The target is an EF-hand domain-containing protein from Chloroflexota, and the sequence shown may be just one domain of it.

Target sequence: MRNKQDFLELNVVPEGREAWLSYEDYRALERLFEAVDVPGSGKLDLTYLALYDFLVRVAGLTLPRDKAAIHFNAFTLLRRGYKIEEITEREYRELLRLMDGLEQPHKTDLELHDTGRHRDLYNYLTKTMGLPVQAGRGPAWYRAQALIEKHPQQ

The starting design is an 86-residue minibinder, with two helices joined by a loop.

Starting sequence: LSDKVIEDLRELRRKVRNVIRNAETFIDVLIEQVRELRELEDEDDEYYEDIRRELKKTFGQFKKFLILAKEELTDLVDEIYEEAFG

Backbone model:
Amino acid sequence: MRNKQDFLELNVVPEGREAWLSYEDYRALERLFEAVDVPGSGKLDLTYLALYDFLVRVAGLTLPRDKAAIHFNAFTLLRRGYKIEEITEREYRELLRLMDGLEQPHKTDLELHDTGRHRDLYNYLTKTMGLPVQAGRGPAWYRAQALIEKHPQQ
Amino acid sequence: LSDKVIEDLRELRRKVRNVIRNAETFIDVLIEQVRELRELEDEDDEYYEDIRRELKKTFGQFKKFLILAKEELTDLVDEIYEEAFG
Repeated sequence: MRNKQDFLELNVVPEGREAWLSYEDYRALERLFEAVDVPGSGKLDLTYLALYDFLVRVAGLTLPRDKAAIHFNAFTLLRRGYKIEEITEREYRELLRLMDGLEQPHKTDLELHDTGRHRDLYNYLTKTMGLPVQAGRGPAWYRAQALIEKHPQQ
Repeated sequence: LSDKVIEDLRELRRKVRNVIRNAETFIDVLIEQVRELRELEDEDDEYYEDIRRELKKTFGQFKKFLILAKEELTDLVDEIYEEAFG
């Protein structure tokens, strides 16, 4: 996805782009996004200009200078998470164990049986690995999947 | 009345469609979070409180998005009106 029109139609940073933020940059985006969280602030336009500049120059996005579009893209990028260069072999094997037979969160409405397993996965990611992952089975599951897929096999 | 006014109205329509799609994404996230809270029985669970906090944040972000989208669309309508009648 290379042009602004295609990006907007997907509403998510396209796969295969280097849109994953470093941990430091992810934390910076969090702070900027929290700053636009104050309705009626006299600084609203300044905070959206700062957020726009970050999304374009640091995250590498192409988007219009439209406050609603800026807000939406920051929201979705934060749900995606940040790039982890490597995980340890121990972390990889534990993620494989935690994910074994765990169904995708949005794939079926019948999945009430896995709540404890999604919690265990979330807790491993956030508490043991120290990753800033949003609470909920979606962010945790897709984060773990991405880490497993990118792990080099030797 | 110029072809530019028509072009700008078509752009407005495209922006409205994008606003609706983005709003639907916010709603899908809210539904996911509410469903997970319903499946958790222990409200004293740390995971339950984490999801509840994220749900409150998502509502706040969705409300902010709607306020911004209304402002942007209204400004565009005013601009097209001035183009047509100014």

The site centres on the target's aromatic His71, Phe72 and Phe75. To one side lie its Asp66 and Lys67, and to the other a more polar surface that includes its Arg79, Thr115, Arg119, Tyr122 and Arg137.

Every structure and outcome here comes from computation, with no laboratory measurement behind it. Each candidate is built on, and compared with, the working design, meaning the best one so far.

## Candidate 1: R21W + Y47V

Binder Arg21, in the first helix, only grazes the target's Glu9 and Leu10. Tyr47, early in the second helix, rests against the target's Arg119 and Tyr122. The variant's predicted hold is far looser, and no reliable binding arrangement emerges. Valine probably cannot cover the surface the tyrosine ring does, though the bulky tryptophan could also contribute. The starting design stays.

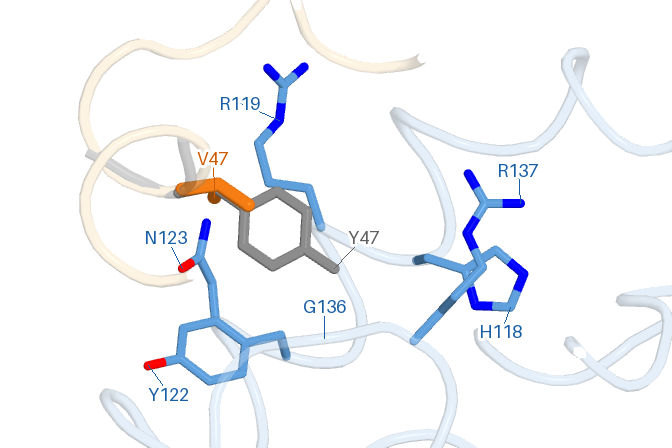
Y47V laid onto the earlier design's pose near target Arg119 and Tyr122, with the old side chain gray, the new one orange and target residues blue. Only one of the repeated predictions is pictured each time, with dashes for its possible hydrogen bonds; the text follows the consensus of the predictions, so the two can differ.

## Candidate 2: Y47R + Q61L

Binder Tyr47 is replaced along with Gln61, a second-helix residue that lies against the target's Phe33 and Phe75 and hydrogen-bonds to its His71. Predicted binding drops sharply, and the binder cannot be placed with confidence. Arginine would bring positive charge beside the target's Arg119, while leucine has no side-chain group for hydrogen bonding. Either could be responsible, and neither is kept.

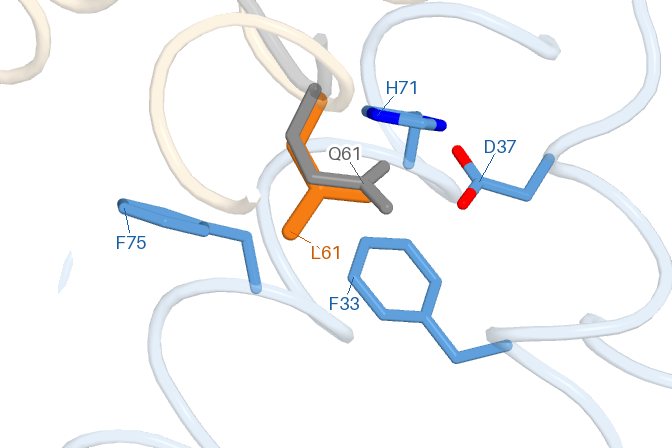
Q61L laid onto the earlier design's pose, with target Phe33, His71 and Phe75.

## Candidate 3: E32N + E46F

Binder Glu32, in the first helix, forms a salt bridge with the target's Arg79, and Glu46, in the second, forms one with its Lys127. These replacements make computed binding much weaker, leaving no dependable complex to inspect. Removing both acids plausibly costs attraction to this basic side of the site. The pair is dropped.

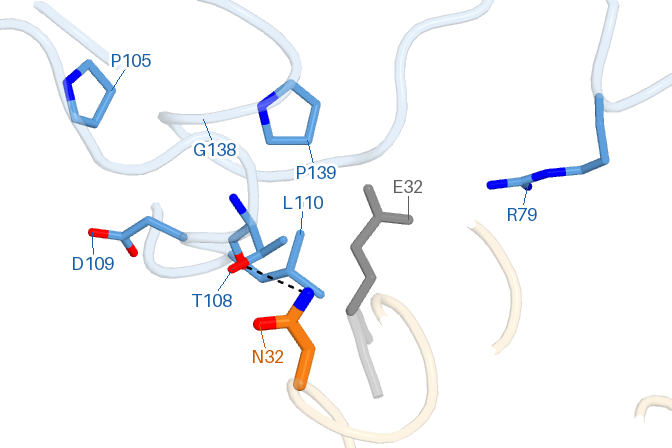
E32N with target Arg79, Pro105 and Asp109.

## Candidate 4: N22S + Q61E

Binder Asn22, in the first helix, touches the target's Phe72, and Gln61 sits by its Phe33, His71 and Phe75. The predicted verdict is essentially no change. Ser22 still reaches Phe72, while Glu61 keeps both phenylalanine contacts and a side-chain hydrogen bond to His71, although the backbone bond goes. Glutamate shares glutamine's shape and can accept a hydrogen bond, which may explain the tolerance. The starting design remains.

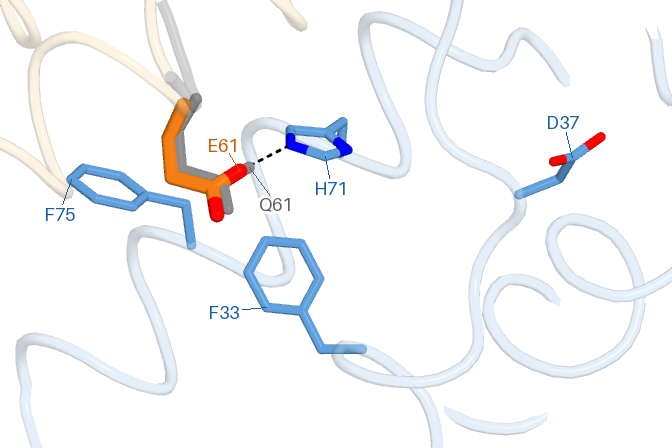
Q61E among target Phe33, Asp37, His71 and Phe75.

## Candidate 5: R21E + Y47S

Binder Arg21, at the fringe by the target's Glu9 and Leu10, reverses charge, and Tyr47, against the target's Arg119 and Tyr122, shrinks to serine. The model indicates a large impairment and finds no trustworthy placement. Serine preserves a hydroxyl but no ring, suggesting that tyrosine's flat surface is what matters, although an acid near the target's Glu9 may also hurt. Both are discarded.

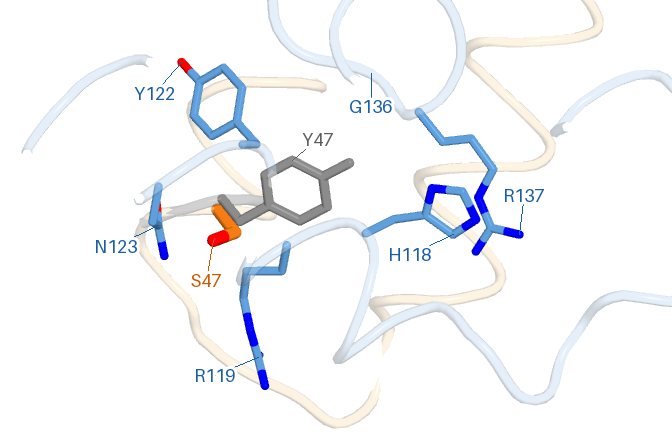
Y47S laid onto the earlier design's pose near target His118, Arg119 and Tyr122.

## Candidate 6: R21A + D50Q

Binder Arg21 gives up its marginal contact, and Asp50, which touches and hydrogen-bonds to the target's Tyr122 from the second helix, becomes glutamine. The modelled hold is neither firmer nor looser. Ala21 makes no lasting contact, and Gln50 leans on Tyr122 without the hydrogen bond. Both the arginine and that bond appear dispensable here, which points toward Tyr47 in the earlier paired losses. The working design is unchanged.

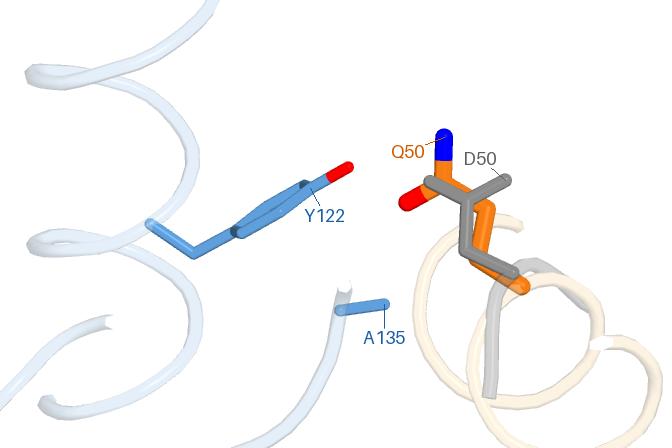
D50Q beside target Tyr122 and Ala135.

## Candidate 7: D50V + Q61A

Binder Asp50 and Gln61 hydrogen-bond to the target's Tyr122 and His71, respectively. With these replacements, predicted binding goes down. Val50 still touches Tyr122. Ala61 keeps the backbone bond to His71 and contact with the target's Phe75, but loses the side-chain bond and no longer reaches its Phe33. Since candidate 6 tolerates losing the Tyr122 bond, alanine is the likelier cause, though it is not tested alone. Neither is retained.

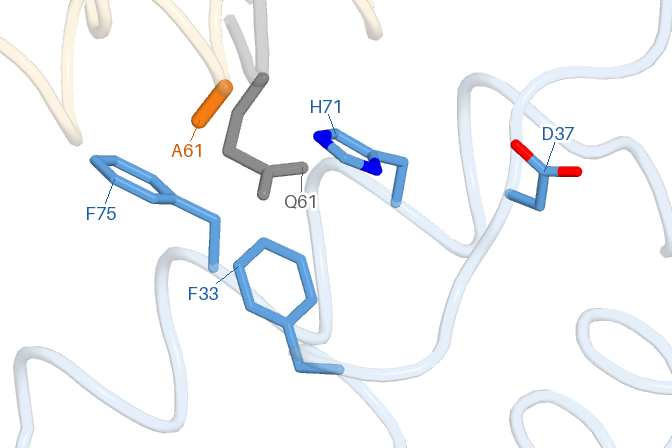
Q61A facing target Phe33, His71 and Phe75.

## Candidate 8: E36L + E39I

Binder Glu36 and Glu39, late in the first helix, both form salt bridges with the target's Arg137. Glu36 also bonds to that residue's backbone, while Glu39 bonds to the target's Thr115 and touches its Leu112. The replacements make expected binding far weaker, with no credible docked structure. Hydrocarbon side chains probably leave this charged, polar patch without partners. The starting design stays.

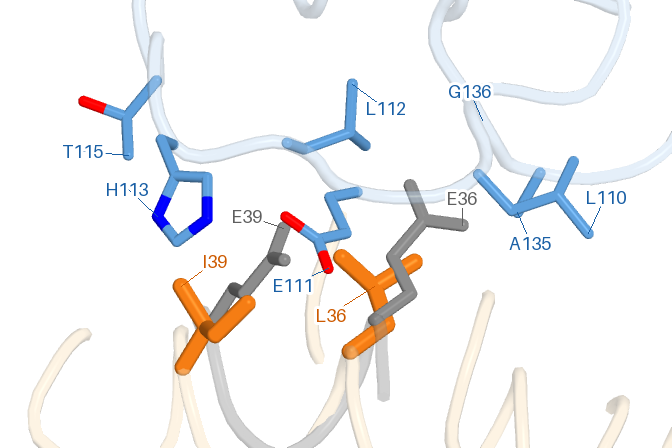
E36L + E39I near target Leu112, Thr115 and Gly136.

## Candidate 9: Y47D + K64R

Binder Tyr47 covers the target's Arg119 and Tyr122, and Lys64, farther along the second helix, lies against its Val38 and His71. The predicted verdict is severe impairment, and the binding geometry is uncertain. Aspartate might in principle pair with Arg119, but it lacks a broad ring. As lysine to arginine is conservative, losing the tyrosine is again the more plausible cause. Both are set aside.

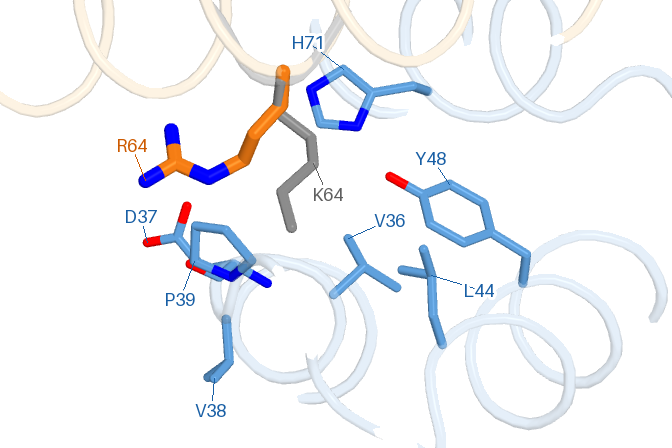
K64R laid onto the earlier design's pose near target Asp37, Val38 and His71.

## Candidate 10: E36D + Q61N

Binder Glu36, bound to the target's Arg137, and Gln61, bound to its His71, each become one carbon shorter. The computed result is an improvement. Asp36 keeps the salt bridge and the bond to Arg137's backbone. Asn61 keeps a side-chain bond to His71 and contact with the target's Phe33 and Phe75. Shorter side chains may supply the same polar pairing with less flexibility to lose, but the contacts do not show which replacement helps. Both enter the working design.

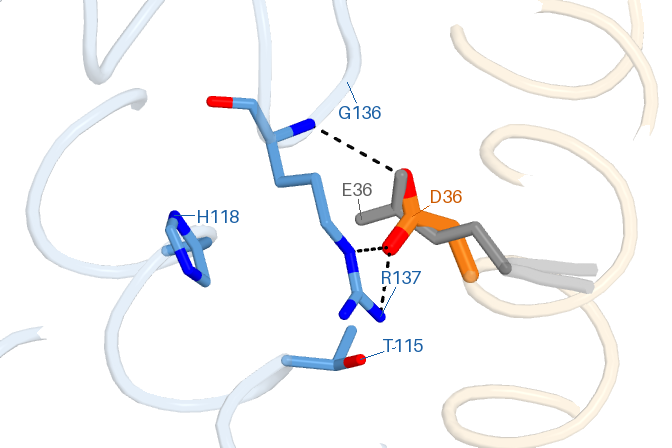
E36D with target Thr115, His118 and Arg137.

## Candidate 11: E11D + E32R

Binder Glu11, in the first helix, has no stable target contact. Glu32 now pairs with the target's Arg79, touches its Arg137 and bonds to the backbone of its Gly138. The variant's predicted hold is looser. Asp11 remains out of contact, while Arg32 turns to the target's Leu8, Glu9 and His106, forming a salt bridge with Glu9. Binder Glu39 also loses its bonds to the target's Thr115 and Arg137. Charge reversal near the target's arginines probably outweighs the new bridge. Neither replacement is kept.

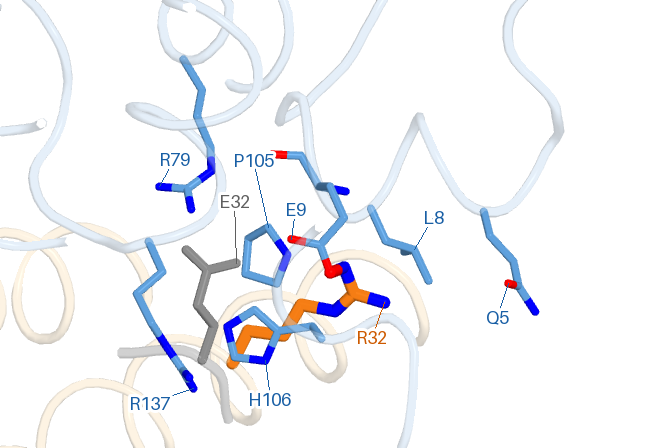
E32R with target Glu9, Arg79, His106 and Arg137.

## Candidate 12: E32Q + D44E

Binder Glu32, by the target's Arg79 and Arg137, loses its charge, and Asp44, a loop residue with no regular target contact, grows longer. Modelled binding falls steeply, and no convincing complex forms. Glutamine nearly matches glutamate's shape, so the charge at position 32 seems important, though an effect on the binder's loop cannot be excluded. The working design stands.

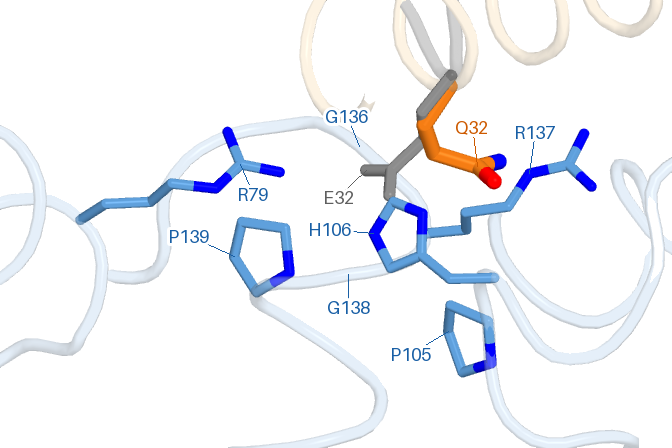
E32Q laid onto the earlier design's pose near target Arg79, Arg137 and Gly138.

## Candidate 13: D8Y + D50Y

Binder Asp8, early in the first helix, stays clear of the target, while Asp50 hydrogen-bonds to the target's Tyr122. The two tyrosines make predicted binding much weaker, and the binder's position is unresolved. Given that glutamine is tolerated at position 50, crowding by the ring is more plausible than the missing bond, although Tyr8 may contribute. Both are dropped.

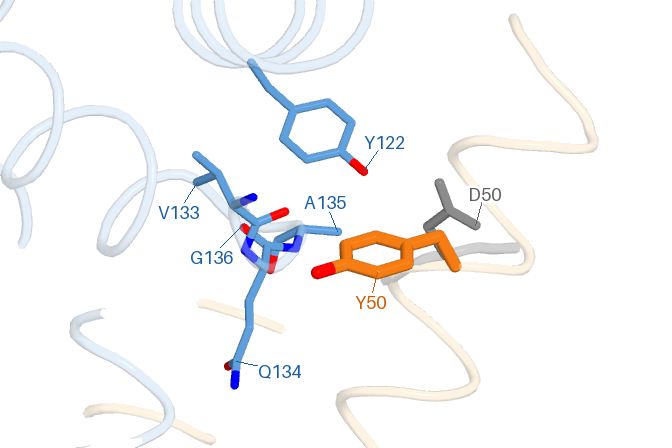
D50Y laid onto the earlier design's pose near target Tyr122, Gln134 and Ala135.

## Candidate 14: R35E + T58I

Binder Arg35, in the first helix, forms a salt bridge with the target's Asp109, and Thr58, in the second, touches its Phe75. The predicted verdict is improvement. Glu35 has no consistent contact, Ile58 lies against Phe75, and binder Asp36 gains a hydrogen bond to the target's Thr115. Isoleucine may suit the aromatic surface better, or extra negative charge may suit the basic flank. Binder Glu32 loses its bridge to the target's Arg79, so that particular pairing is apparently not essential. Both replacements are carried forward.

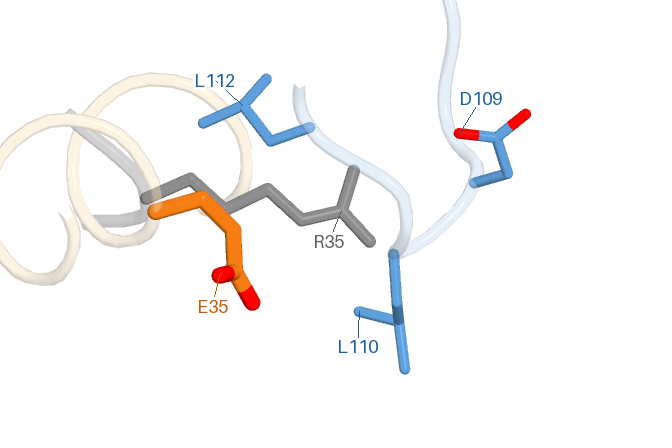
R35E with target Asp109, Leu110 and Leu112.

## Candidate 15: E54L + I67T

In the binder's second helix, Glu54 now pairs with the target's Arg79 and touches its Ala135, while Ile67 contacts its Val38. The model indicates a major impairment, without a reliable bound arrangement. Leucine may leave Arg79 short of an acidic partner, and threonine offers Val38 less hydrophobic surface. The effects cannot be separated, and neither replacement stays.

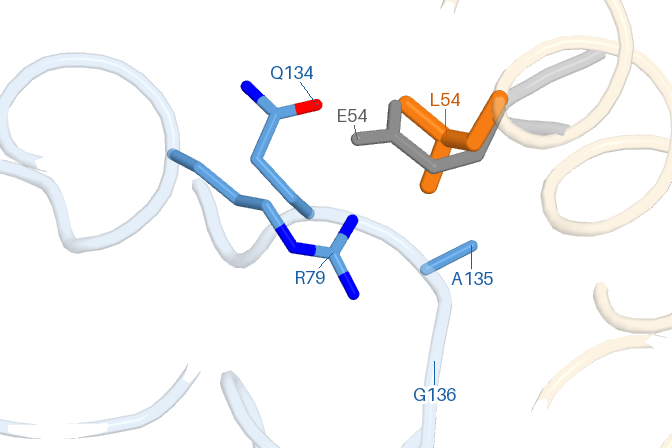
E54L laid onto the earlier design's pose near target Arg79, Gln134 and Ala135.

## Candidate 16: F26W + A69I

Binder Phe26, in the first helix, nests against the target's Phe72 and Phe75. Ala69, in the second, just brushes the target's Ala68. The variant's computed hold is far looser. Yet Trp26 touches both phenylalanines and Ile69 contacts Ala68, while binder Lys57 loses a hydrogen bond to the target's Gln134. These contacts do not explain so large a loss, though added bulk may strain a close fit. The pair is discarded.

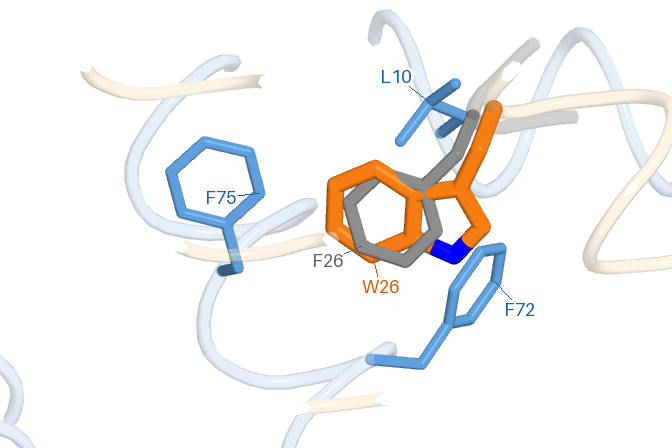
F26W among target Leu10, Phe72 and Phe75.

## Candidate 17: V29L + K64F

Binder Val29, in the first helix, now touches the target's Leu10, and Lys64 rests on its Val38 and His71. Predicted binding is about flat. Leu29 contacts the target's Arg79 instead, and Phe64 retains only His71. New hydrogen bonds from binder Gln33 and Glu72 to the target's backbone may offset lost packing. The working design stays as it is.

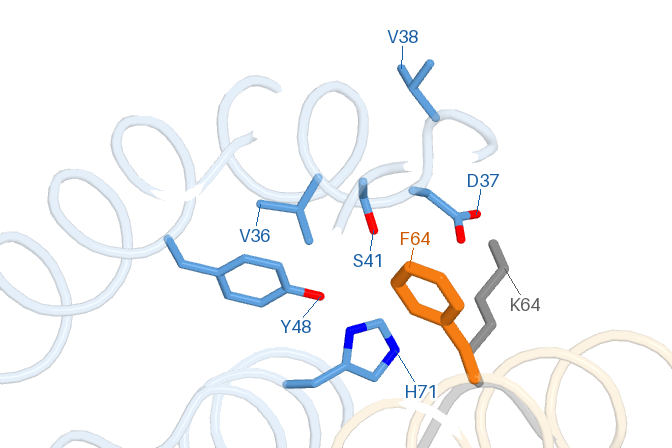
K64F near target Val38, Tyr48 and His71.

## Candidate 18: T25N + E72D

Binder Thr25, in the first helix, touches the target's Leu10 and Phe72 and bonds to the backbone of its Asp6. Binder Glu72, in the second, lies against the target's Asp66 and Lys67, bonding to the latter's backbone. The replacements make predicted binding stronger.

Asn25 keeps its packing, adds the target's Glu9 and bonds to Leu10's backbone instead. The binder's Arg21 now reaches the target's Phe7, and its Val29 and Glu32 reach the target's Asn11. Asp72 bonds to the target's backbone at both Lys67 and Ala68, despite the like charge of Asp66 nearby. Better backbone pairing at either position could account for the gain. Both join the working design.

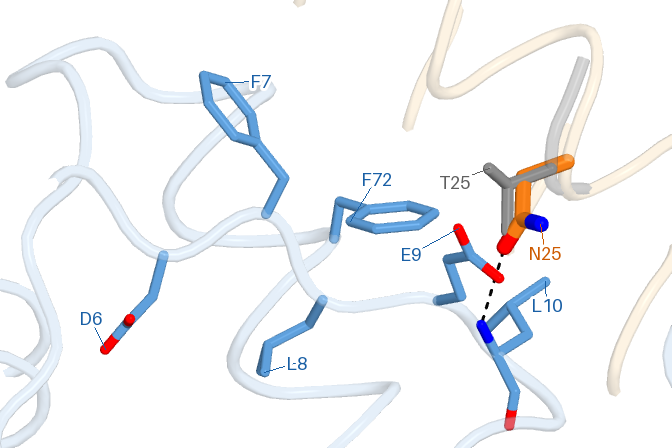
T25N with target Asp6, Glu9, Leu10 and Phe72.

## Candidate 19: R21I + N61L

Binder Arg21 now rests on the target's Phe7, while Asn61 bonds to its His71 and touches its Phe75. The predicted verdict is a large impairment. Ile21 loses contact, and binder Asn25 loses its bond to the backbone of the target's Leu10. Leu61 touches the target's Phe33 and Phe75 but bonds to His71 only through the backbone. This fits a need for a polar side chain at 61, although loosening around the target's N-terminal loop may matter too. Neither is kept.

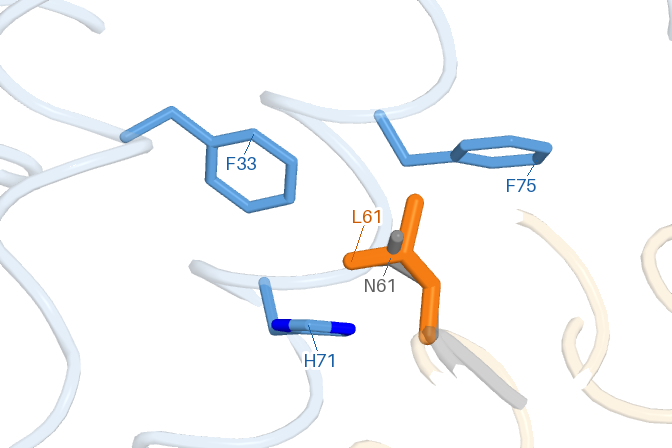
N61L among target Phe33, His71 and Phe75.

## The resulting design

The best design is candidate 18, carrying T25N + R35E + E36D + T58I + Q61N + E72D. Its modelled interface is confident, and its predicted binding is far better than the starting design's.

Final sequence: LSDKVIEDLRELRRKVRNVIRNAENFIDVLIEQVEDLRELEDEDDEYYEDIRRELKKIFGNFKKFLILAKEDLTDLVDEIYEEAFG

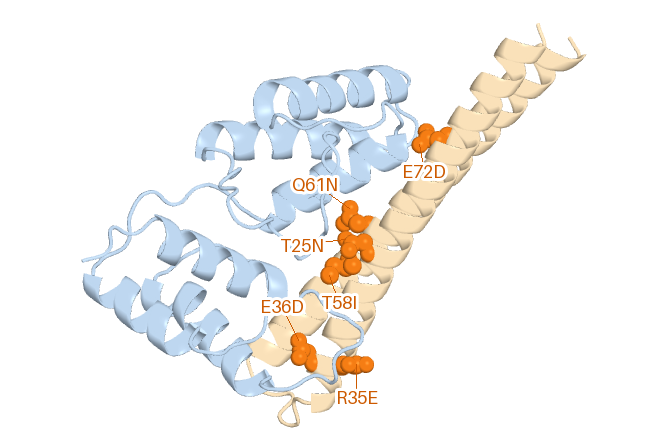
The whole final complex, with the target pale blue, the binder pale orange and side chains that differ from the start as orange spheres.

## What the target wants

The predictions favor a hydrophobic centre, with binder Phe26, Phe65 and Leu68 covering the target's surface around Ala68, His71, Phe72 and Phe75. Beside it, binder position 61 does best with a side chain that can hydrogen-bond to His71, as asparagine, glutamine and glutamate do. Binder Tyr47 appears to anchor the interface at the target's Arg119 and Tyr122, since every candidate lacking it fares far worse.

On the basic flank, the predictions favor binder acids: Glu32 and Asp36 by the target's Arg137, Glu54 by its Arg79, Asp45 by its Arg119 and Glu46 by its Lys127. At the edges, they favor short polar side chains that reach the target's backbone, as binder Asn25 and Asp72 do. Binder Ile58 and Glu35 arrive together with a predicted gain, but Ile58 is not among the final contacts and Glu35 only touches the target's Leu112.

The predictions argue against replacing binder Tyr47, removing the charge at 32, placing hydrophobic residues at 36, 39, 46, 54 or 61, and adding bulk at 26, 50 or 69. All replacements are tried in pairs, so the lessons that recur across candidates, at binder positions 32, 47 and 61, are the best supported.